# Side-chain changes at a nanobody interface with a JAB domain protein

## The starting design

The starting design is a 113-residue nanobody directed at a JAB domain-containing protein from Bradymonadales. Every structure and effect described here is a computed prediction, with no binding measurement behind it.

Target: MSASSKTIDARWTPALLNELTRWVSRAYPEEGCGLILQGEGDAWRFHGCENVADKYHRLDPEQYPRTARDFYMIDPMEFVRADERGEALAVIVHSHPDVGDYFSAEDIAAATFPRDSDDEPLEPIYPDTDYLVVSVRKGKADGATLFRFDEERGEFASVKRFTEQELTGSAAPVA

Starting nanobody: DVQLQASGGGSVQAGGSLRLSCVASQNILVFGGVGWYRQVPGSQRERVALIKKDKITYAGSVEGRFTISRDNAKNSIYLQMNNLKPEDSAVYYCRASANGNYWGQGTQVTVSS

The predicted pose of the binder on its target:
Amino acid sequence: MSASSKTIDARWTPALLNELTRWVSRAYPEEGCGLILQGEGDAWRFHGCENVADKYHRLDPEQYPRTARDFYMIDPMEFVRADERGEALAVIVHSHPDVGDYFSAEDIAAATFPRDSDDEPLEPIYPDTDYLVVSVRKGKADGATLFRFDEERGEFASVKRFTEQELTGSAAPVA
Amino acid sequence: DVQLQASGGGSVQAGGSLRLSCVASQNILVFGGVGWYRQVPGSQRERVALIKKDKITYAGSVEGRFTISRDNAKNSIYLQMNNLKPEDSAVYYCRASANGNYWGQGTQVTVSS
């Protein structure tokens, strides 16, 4: 199959996209977040997560200077519990309120091991995990971009953009 | 709800040894990566030692003197620091990476000549 005829994994169903979109949109004006977990038979499911950035900010604002309005943090126990259920981490999902669905410097820092300098190569914490960023403007999702670490280029690259229509599941007829 | 607690800092003469411990409240230390960092006031936090899955790496300044290890049964990582030098004086932090970085509170290491 050519790349153009295989543009999206079939596991990106309308139901999955609708579910994750509703979850992260209701966090507006904060960042919403969640996980797409791969279980038995390579099936995907969405697991909505609480954004715990405010909790950590209150505990230690010098160590955790950002809040849920401009950062997301998923309780590490979510990853422990997924592993205990035998589920692989397929996609980490979060939303950007009012700024678009780009992969920011803060998103890159969260996805990679700390570096001593910008000259050091990026090293992803989860090299087999993709990142979906959903743009939410005024409480409404208007697009999302899927990012994947490209080992050859040493950077995260956009591999698919979802339209508002794809996210909401109110798709026009295929033709 | 996951907490990292670092301990084992203190004062020691040059040439001495210390062992730092970092305990996680849950089995977080088996995911992503875990490591030790240090910071001198006014400087950026510096990577000291890191375990990424099965690979261990050290900063050049500590290689051969420091050893990181992990005990999964105790949800702990350790930093054995031998042949300490005054330039090793810093606040040492443990870190777990599990989509973002989760830090313990620092433990002070002071090495006097």

Numbering is sequential along each chain and follows no antibody scheme. The binder's CDR3 loop lies across the target: Ser97 rests on target Phe113 and Ile125, Asn99 reaches target Tyr72, and Tyr102 lies against target Tyr56, Met73 and Pro76. CDR1 meets the target helix bearing Val80, while Lys52 in CDR2 pairs with target Glu123.

Each design is compared with the reference, the best design so far. Changed residues always belong to the binder, and their contact partners to the target.

## Gly32 to Leu, Gly100 to Pro, Asn101 to His

Gly32 in CDR1 grazes Phe113 and Ile125. In CDR3, Gly100 forms a backbone hydrogen bond with Ala110, and Asn101 rests on Pro114. The changes are expected to make little difference, so the reference stays. His101 bonds to the backbone of Ala109 and Thr112, but Pro100, lacking an amide hydrogen, trades its bond for packing. Gain and loss may cancel.

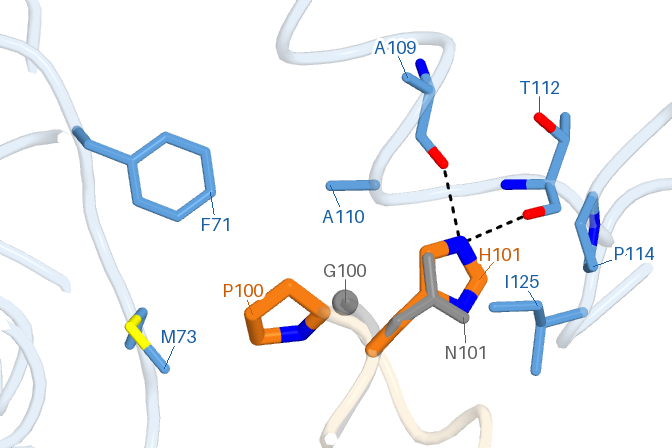
Asn101 to His and Gly100 to Pro near target Met73, Ala110 and Thr112, with old side chains gray, new ones orange and target residues blue. These views use one predicted model apiece and draw its polar contacts as dashes; a bond that most other predictions lack is treated as absent in the text.

## Phe31 to Tyr, Gly33 to Leu

In CDR1, Phe31 contacts Val80 and Asp83, and Gly33 brushes Phe113. This pair is expected to hurt badly. The nanobody has no reliable predicted placement, so contacts cannot explain the result.

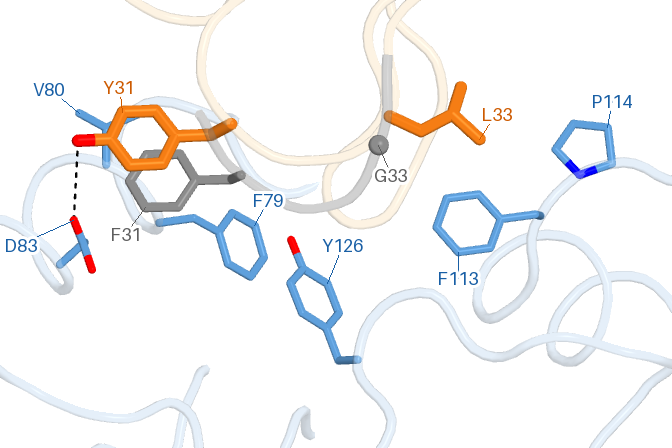
Phe31 to Tyr and Gly33 to Leu, with target Val80, Asp83 and Phe113.

## Gly32 to Pro, Asn101 to His

Gly32 again starts at the edge of Phe113 and Ile125, and Asn101 on Pro114. The changes are expected to help greatly, and this design becomes the reference. Pro32 nestles against Phe113, Ile125 and Tyr126, perhaps also stiffening CDR1. His101 bonds to the backbone of Ala109 and Thr112. The first design also had His101, so proline at 32, retaining Gly100, or both probably make the difference.

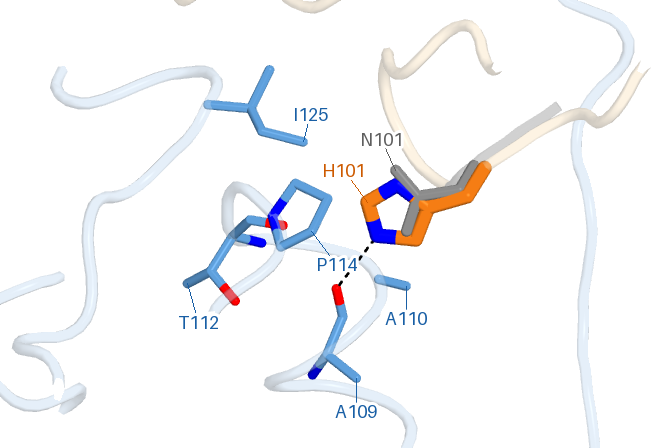
Asn101 to His beside target Ala109, Thr112 and Pro114.

## Leu50 to Phe, Lys52 to Arg, Tyr102 to Ala

Leu50 in CDR2 skims Pro114, and Lys52 pairs with Glu123. Tyr102 covers Tyr56, Met73 and Pro76 and bonds to the Ile74 backbone. The combination is expected to hurt severely. Phe50 gains packing and Arg52 keeps the salt bridge, but Ala102 loses the ring's contacts, the likeliest cost.

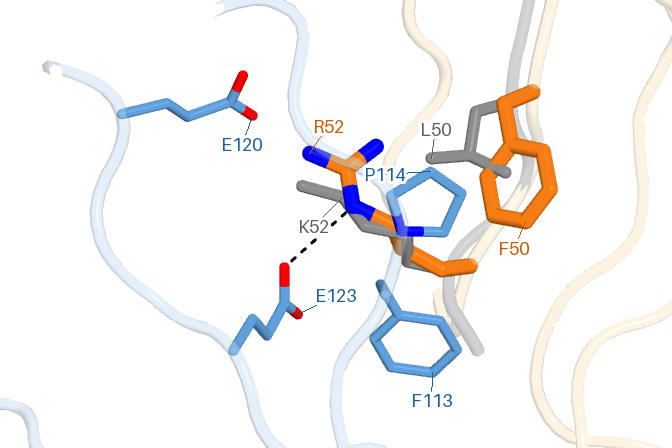
Lys52 to Arg and Leu50 to Phe near target Phe113, Pro114 and Glu123.

## Gly33 to Asn, Ser97 to Ile, Gly100 to Lys

Gly33 lightly touches Phe113, Ser97 grazes Pro114 and Ile125, and Gly100 bonds to Ala110. These changes are expected to hurt considerably. All three new side chains find packing, yet the nanobody shifts, the Ala110 bond disappears and binder Pro32 leaves Ile125. The added bulk may displace the loops.

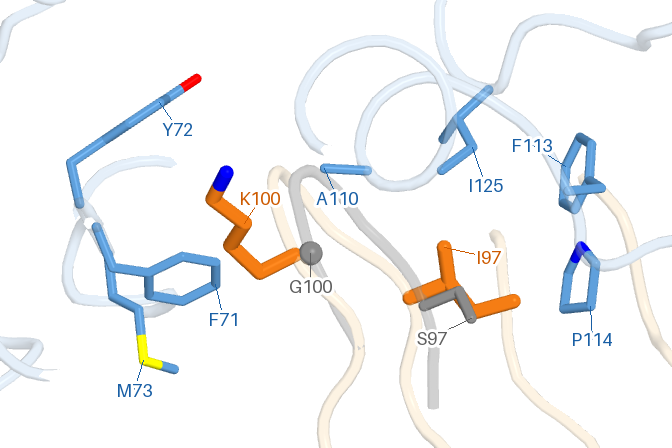
Gly100 to Lys and Ser97 to Ile near target Met73, Ala110 and Phe113.

## Ser97 to His, Asn99 to Gln, Tyr102 to Trp

Ser97 makes only glancing contacts, Asn99 bonds to Tyr72 and rests on Phe79 and Ile92, and Tyr102 covers the Tyr56 patch. The set is expected to help and becomes the reference. His97 lies against Phe113 and Pro114, and the longer Gln99 bonds to both Tyr72 and Tyr131. Trp102 keeps the packing but loses the Ile74 bond. Better reach at 97 and 99 plausibly explains the gain.

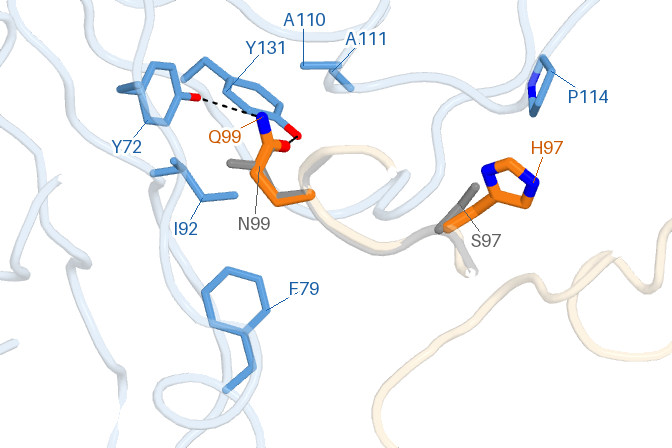
Asn99 to Gln and Ser97 to His near target Tyr72, Pro114 and Tyr131.

## Pro32 to Ala, His97 to Ser, Trp102 to Tyr

Pro32 and His97 both press on Phe113, while Trp102 covers the Tyr56 patch. Together the changes are expected to hurt greatly. Tyr102 recovers its Ile74 bond, but Ala32 and Ser97 scarcely reach the target. Thinner packing around Phe113 is the probable cause.

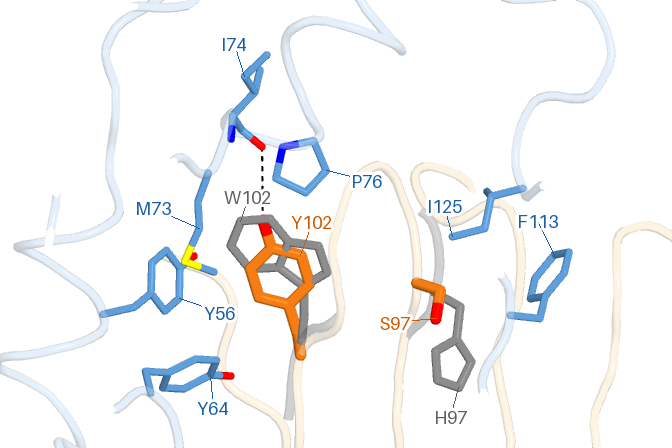
Trp102 to Tyr and His97 to Ser near target Tyr56, Ile74 and Phe113.

## Gln99 to Met, His101 to Ile, Trp102 to Leu

Gln99 bonds to Tyr72 and Tyr131, His101 bonds to Ala109 and Thr112, and Trp102 spans Tyr56, Met73, Ile74 and Pro76. The replacements are expected to hurt badly. All those hydrogen bonds vanish, as does that of binder Gly100, and Leu102 covers less surface. Hydrophobic packing apparently cannot replace this polar network.

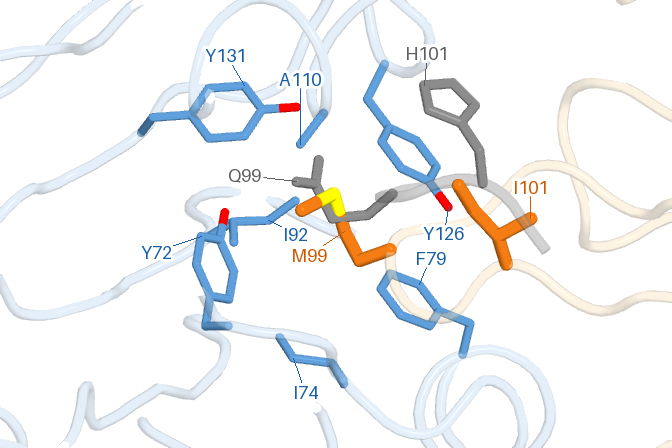
Gln99 to Met and His101 to Ile near target Tyr72, Ala110 and Tyr131.

## Gly33 to Ala, Leu50 to Val, Lys52 to Leu

Gly33 brushes Phe113, Leu50 skims Pro114, and Lys52 lies on Phe113 while pairing with Glu123. This design is expected to hurt substantially. Val50 loses steady contact, and Leu52 cannot form the salt bridge, although binder Lys55 takes it up. Ala33 now contacts Phe113 as binder His97 leaves it, suggesting crowding.

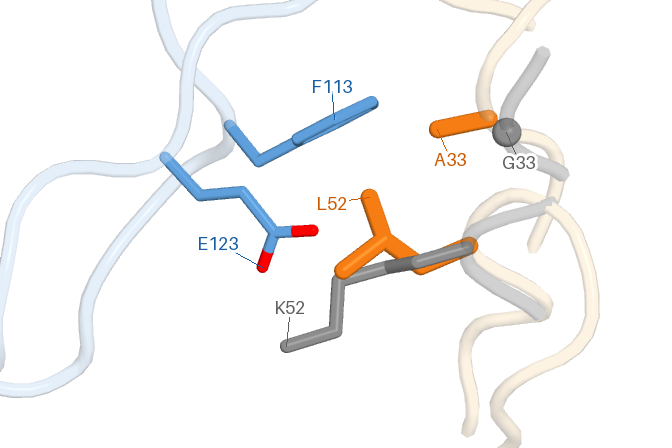
Lys52 to Leu and Gly33 to Ala beside target Phe113 and Glu123.

## Val34 to Tyr, Ile56 to Pro, Trp102 to Tyr

Val34 in CDR1 and Ile56 in CDR2 have no lasting target contact, and Trp102 sits on the Tyr56 patch. The changes are expected to help, giving a new reference. Tyr102 regains the Ile74 backbone bond, this time with binder Pro32 and His97 in place. The other two new residues remain off the target but might shape the loops, so the credit cannot be divided.

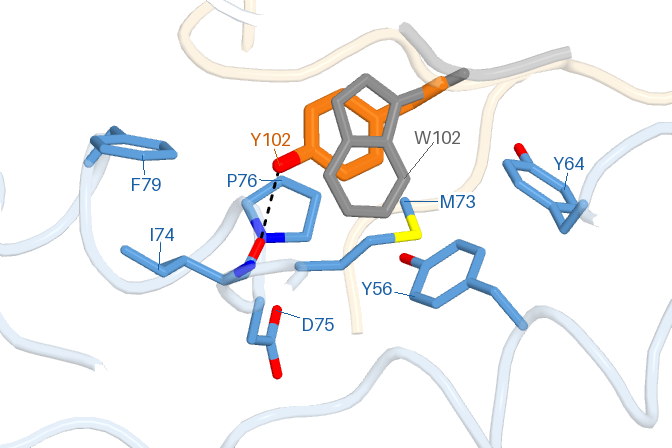
Trp102 to Tyr among target Tyr56, Met73, Ile74 and Pro76.

## Val30 to Ile, Gly100 to Arg, His101 to Asp

Val30 in CDR1 touches Val80 and Asp83, while Gly100 and His101 bond to the backbone of Ala109, Ala110 and Thr112. The changes are expected to hurt severely. Ile30 keeps its partners, and Arg100 bonds to the Tyr72 backbone. However, the original bonds at 100 and 101 go, as do both tyrosine bonds of binder Gln99, suggesting a disturbed CDR3.

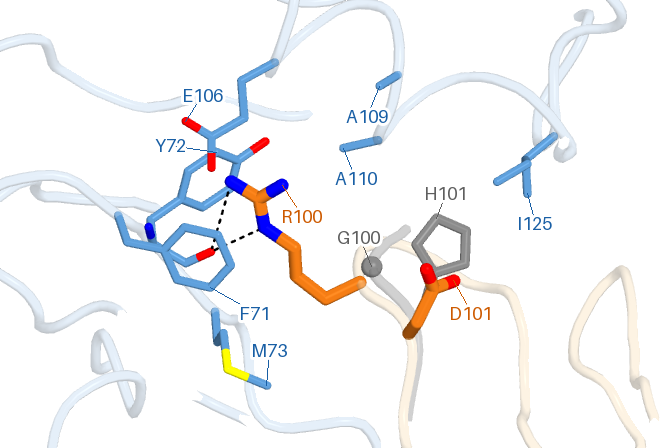
Gly100 to Arg and His101 to Asp near target Tyr72, Ala109 and Ala110.

## Phe31 to Trp, Lys52 to Met, Tyr102 to Asn

Phe31 now rests on Pro76 and Phe79, Lys52 pairs with Glu123, and Tyr102 fills its patch. The set is expected to hurt greatly. Trp31 and Asn102 each retain only Pro76, and the neutral Met52 loses the salt bridge. Any of these losses could contribute.

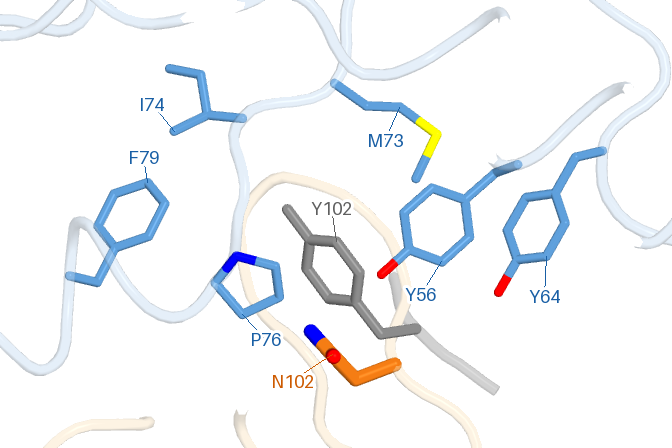
Tyr102 to Asn near target Tyr56, Met73 and Pro76.

## Leu50 to Lys, Lys52 to Arg, Tyr102 to Met

Leu50 lies on Pro114, Lys52 holds Glu123, and Tyr102 contacts Tyr56, Met73, Ile74 and Pro76. These changes are expected to hurt. Lys50 takes over the salt bridge while Arg52 stays on Phe113. Met102 reaches only Pro76, again pointing to the missing ring.

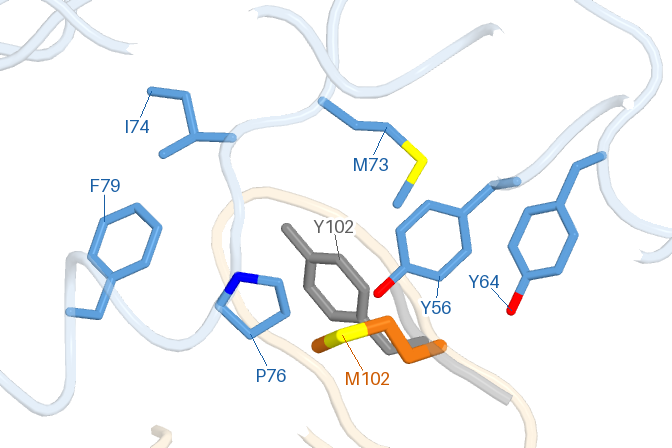
Tyr102 to Met near target Tyr56, Ile74 and Pro76.

## Pro32 to Met, His97 to Ser, Gln99 to Leu

Pro32 and His97 share Phe113, and Gln99 bonds to Tyr72 and Tyr131. The combination is expected to hurt badly. Met32 keeps proline's partners, but Ser97 only grazes Ile125, and Leu99 loses both side-chain bonds despite a backbone bond to Tyr126. The CDR3 losses likely matter, and added CDR1 flexibility may too.

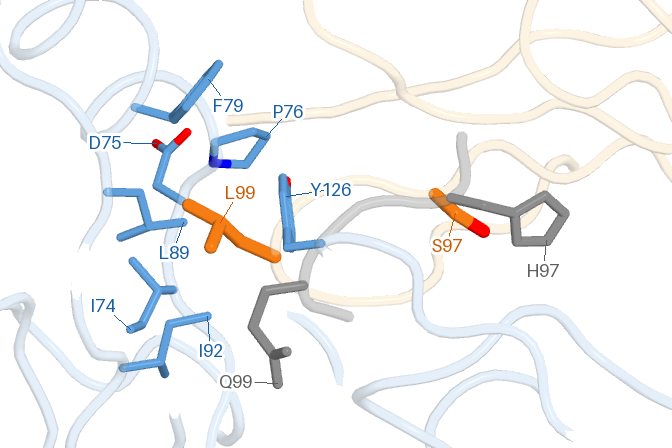
Gln99 to Leu and His97 to Ser, with target Ile74, Ile92 and Tyr126.

## Gly33 to Ser, Leu50 to Ile

Gly33 brushes Phe113, and Leu50 rests on Pro114. Even these modest changes are expected to hurt greatly. Ser33 contacts Phe113 and Ile50 keeps Pro114, so the contacts offer no explanation. Every design replacing Gly33 fares poorly, hinting at tight space or a glycine-specific backbone shape, though it is never changed alone.

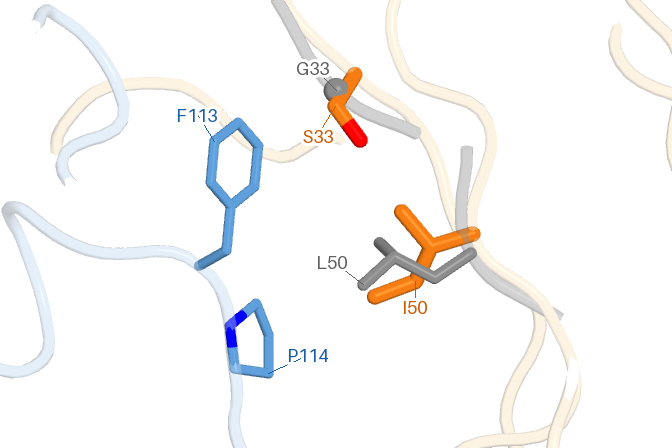
Leu50 to Ile and Gly33 to Ser beside target Phe113 and Pro114.

## What the target wants from a binder

The best design carries Gly32 to Pro, Val34 to Tyr, Ile56 to Pro, Ser97 to His, Asn99 to Gln and Asn101 to His, with Tyr102 restored. It is predicted to be far better than the start, with a confidently modelled interface.

Final nanobody: DVQLQASGGGSVQAGGSLRLSCVASQNILVFPGYGWYRQVPGSQRERVALIKKDKPTYAGSVEGRFTISRDNAKNSIYLQMNNLKPEDSAVYYCRAHAQGHYWGQGTQVTVSS

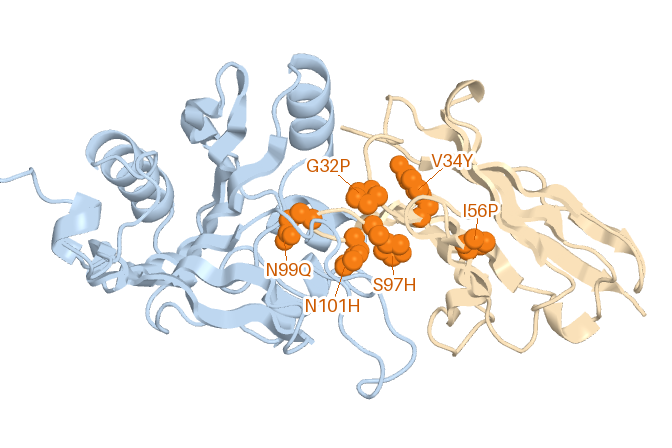
The final complex, with the target pale blue, the binder pale orange and side chains differing from the start as orange spheres.

The predictions favor compact rings at binder positions 32 and 97, proline and histidine, against the target's Phe113 surface. In CDR3 they favor a long amide at 99 for target Tyr72 and Tyr131, then glycine at 100 and histidine at 101 to bond to the target backbone from Ala109 to Thr112. Position 102 suits an aromatic ring over target Tyr56, Met73 and Pro76, with tyrosine adding a bond to target Ile74. Binder Leu50 and Lys52 supply packing and a positive charge for target Glu123.

The predictions disfavor replacing Gly33, enlarging Phe31, placing long charged side chains at 100, making 99 or 101 purely hydrophobic, and removing the ring at 102. Because the changes always come in groups, each preference remains an inference.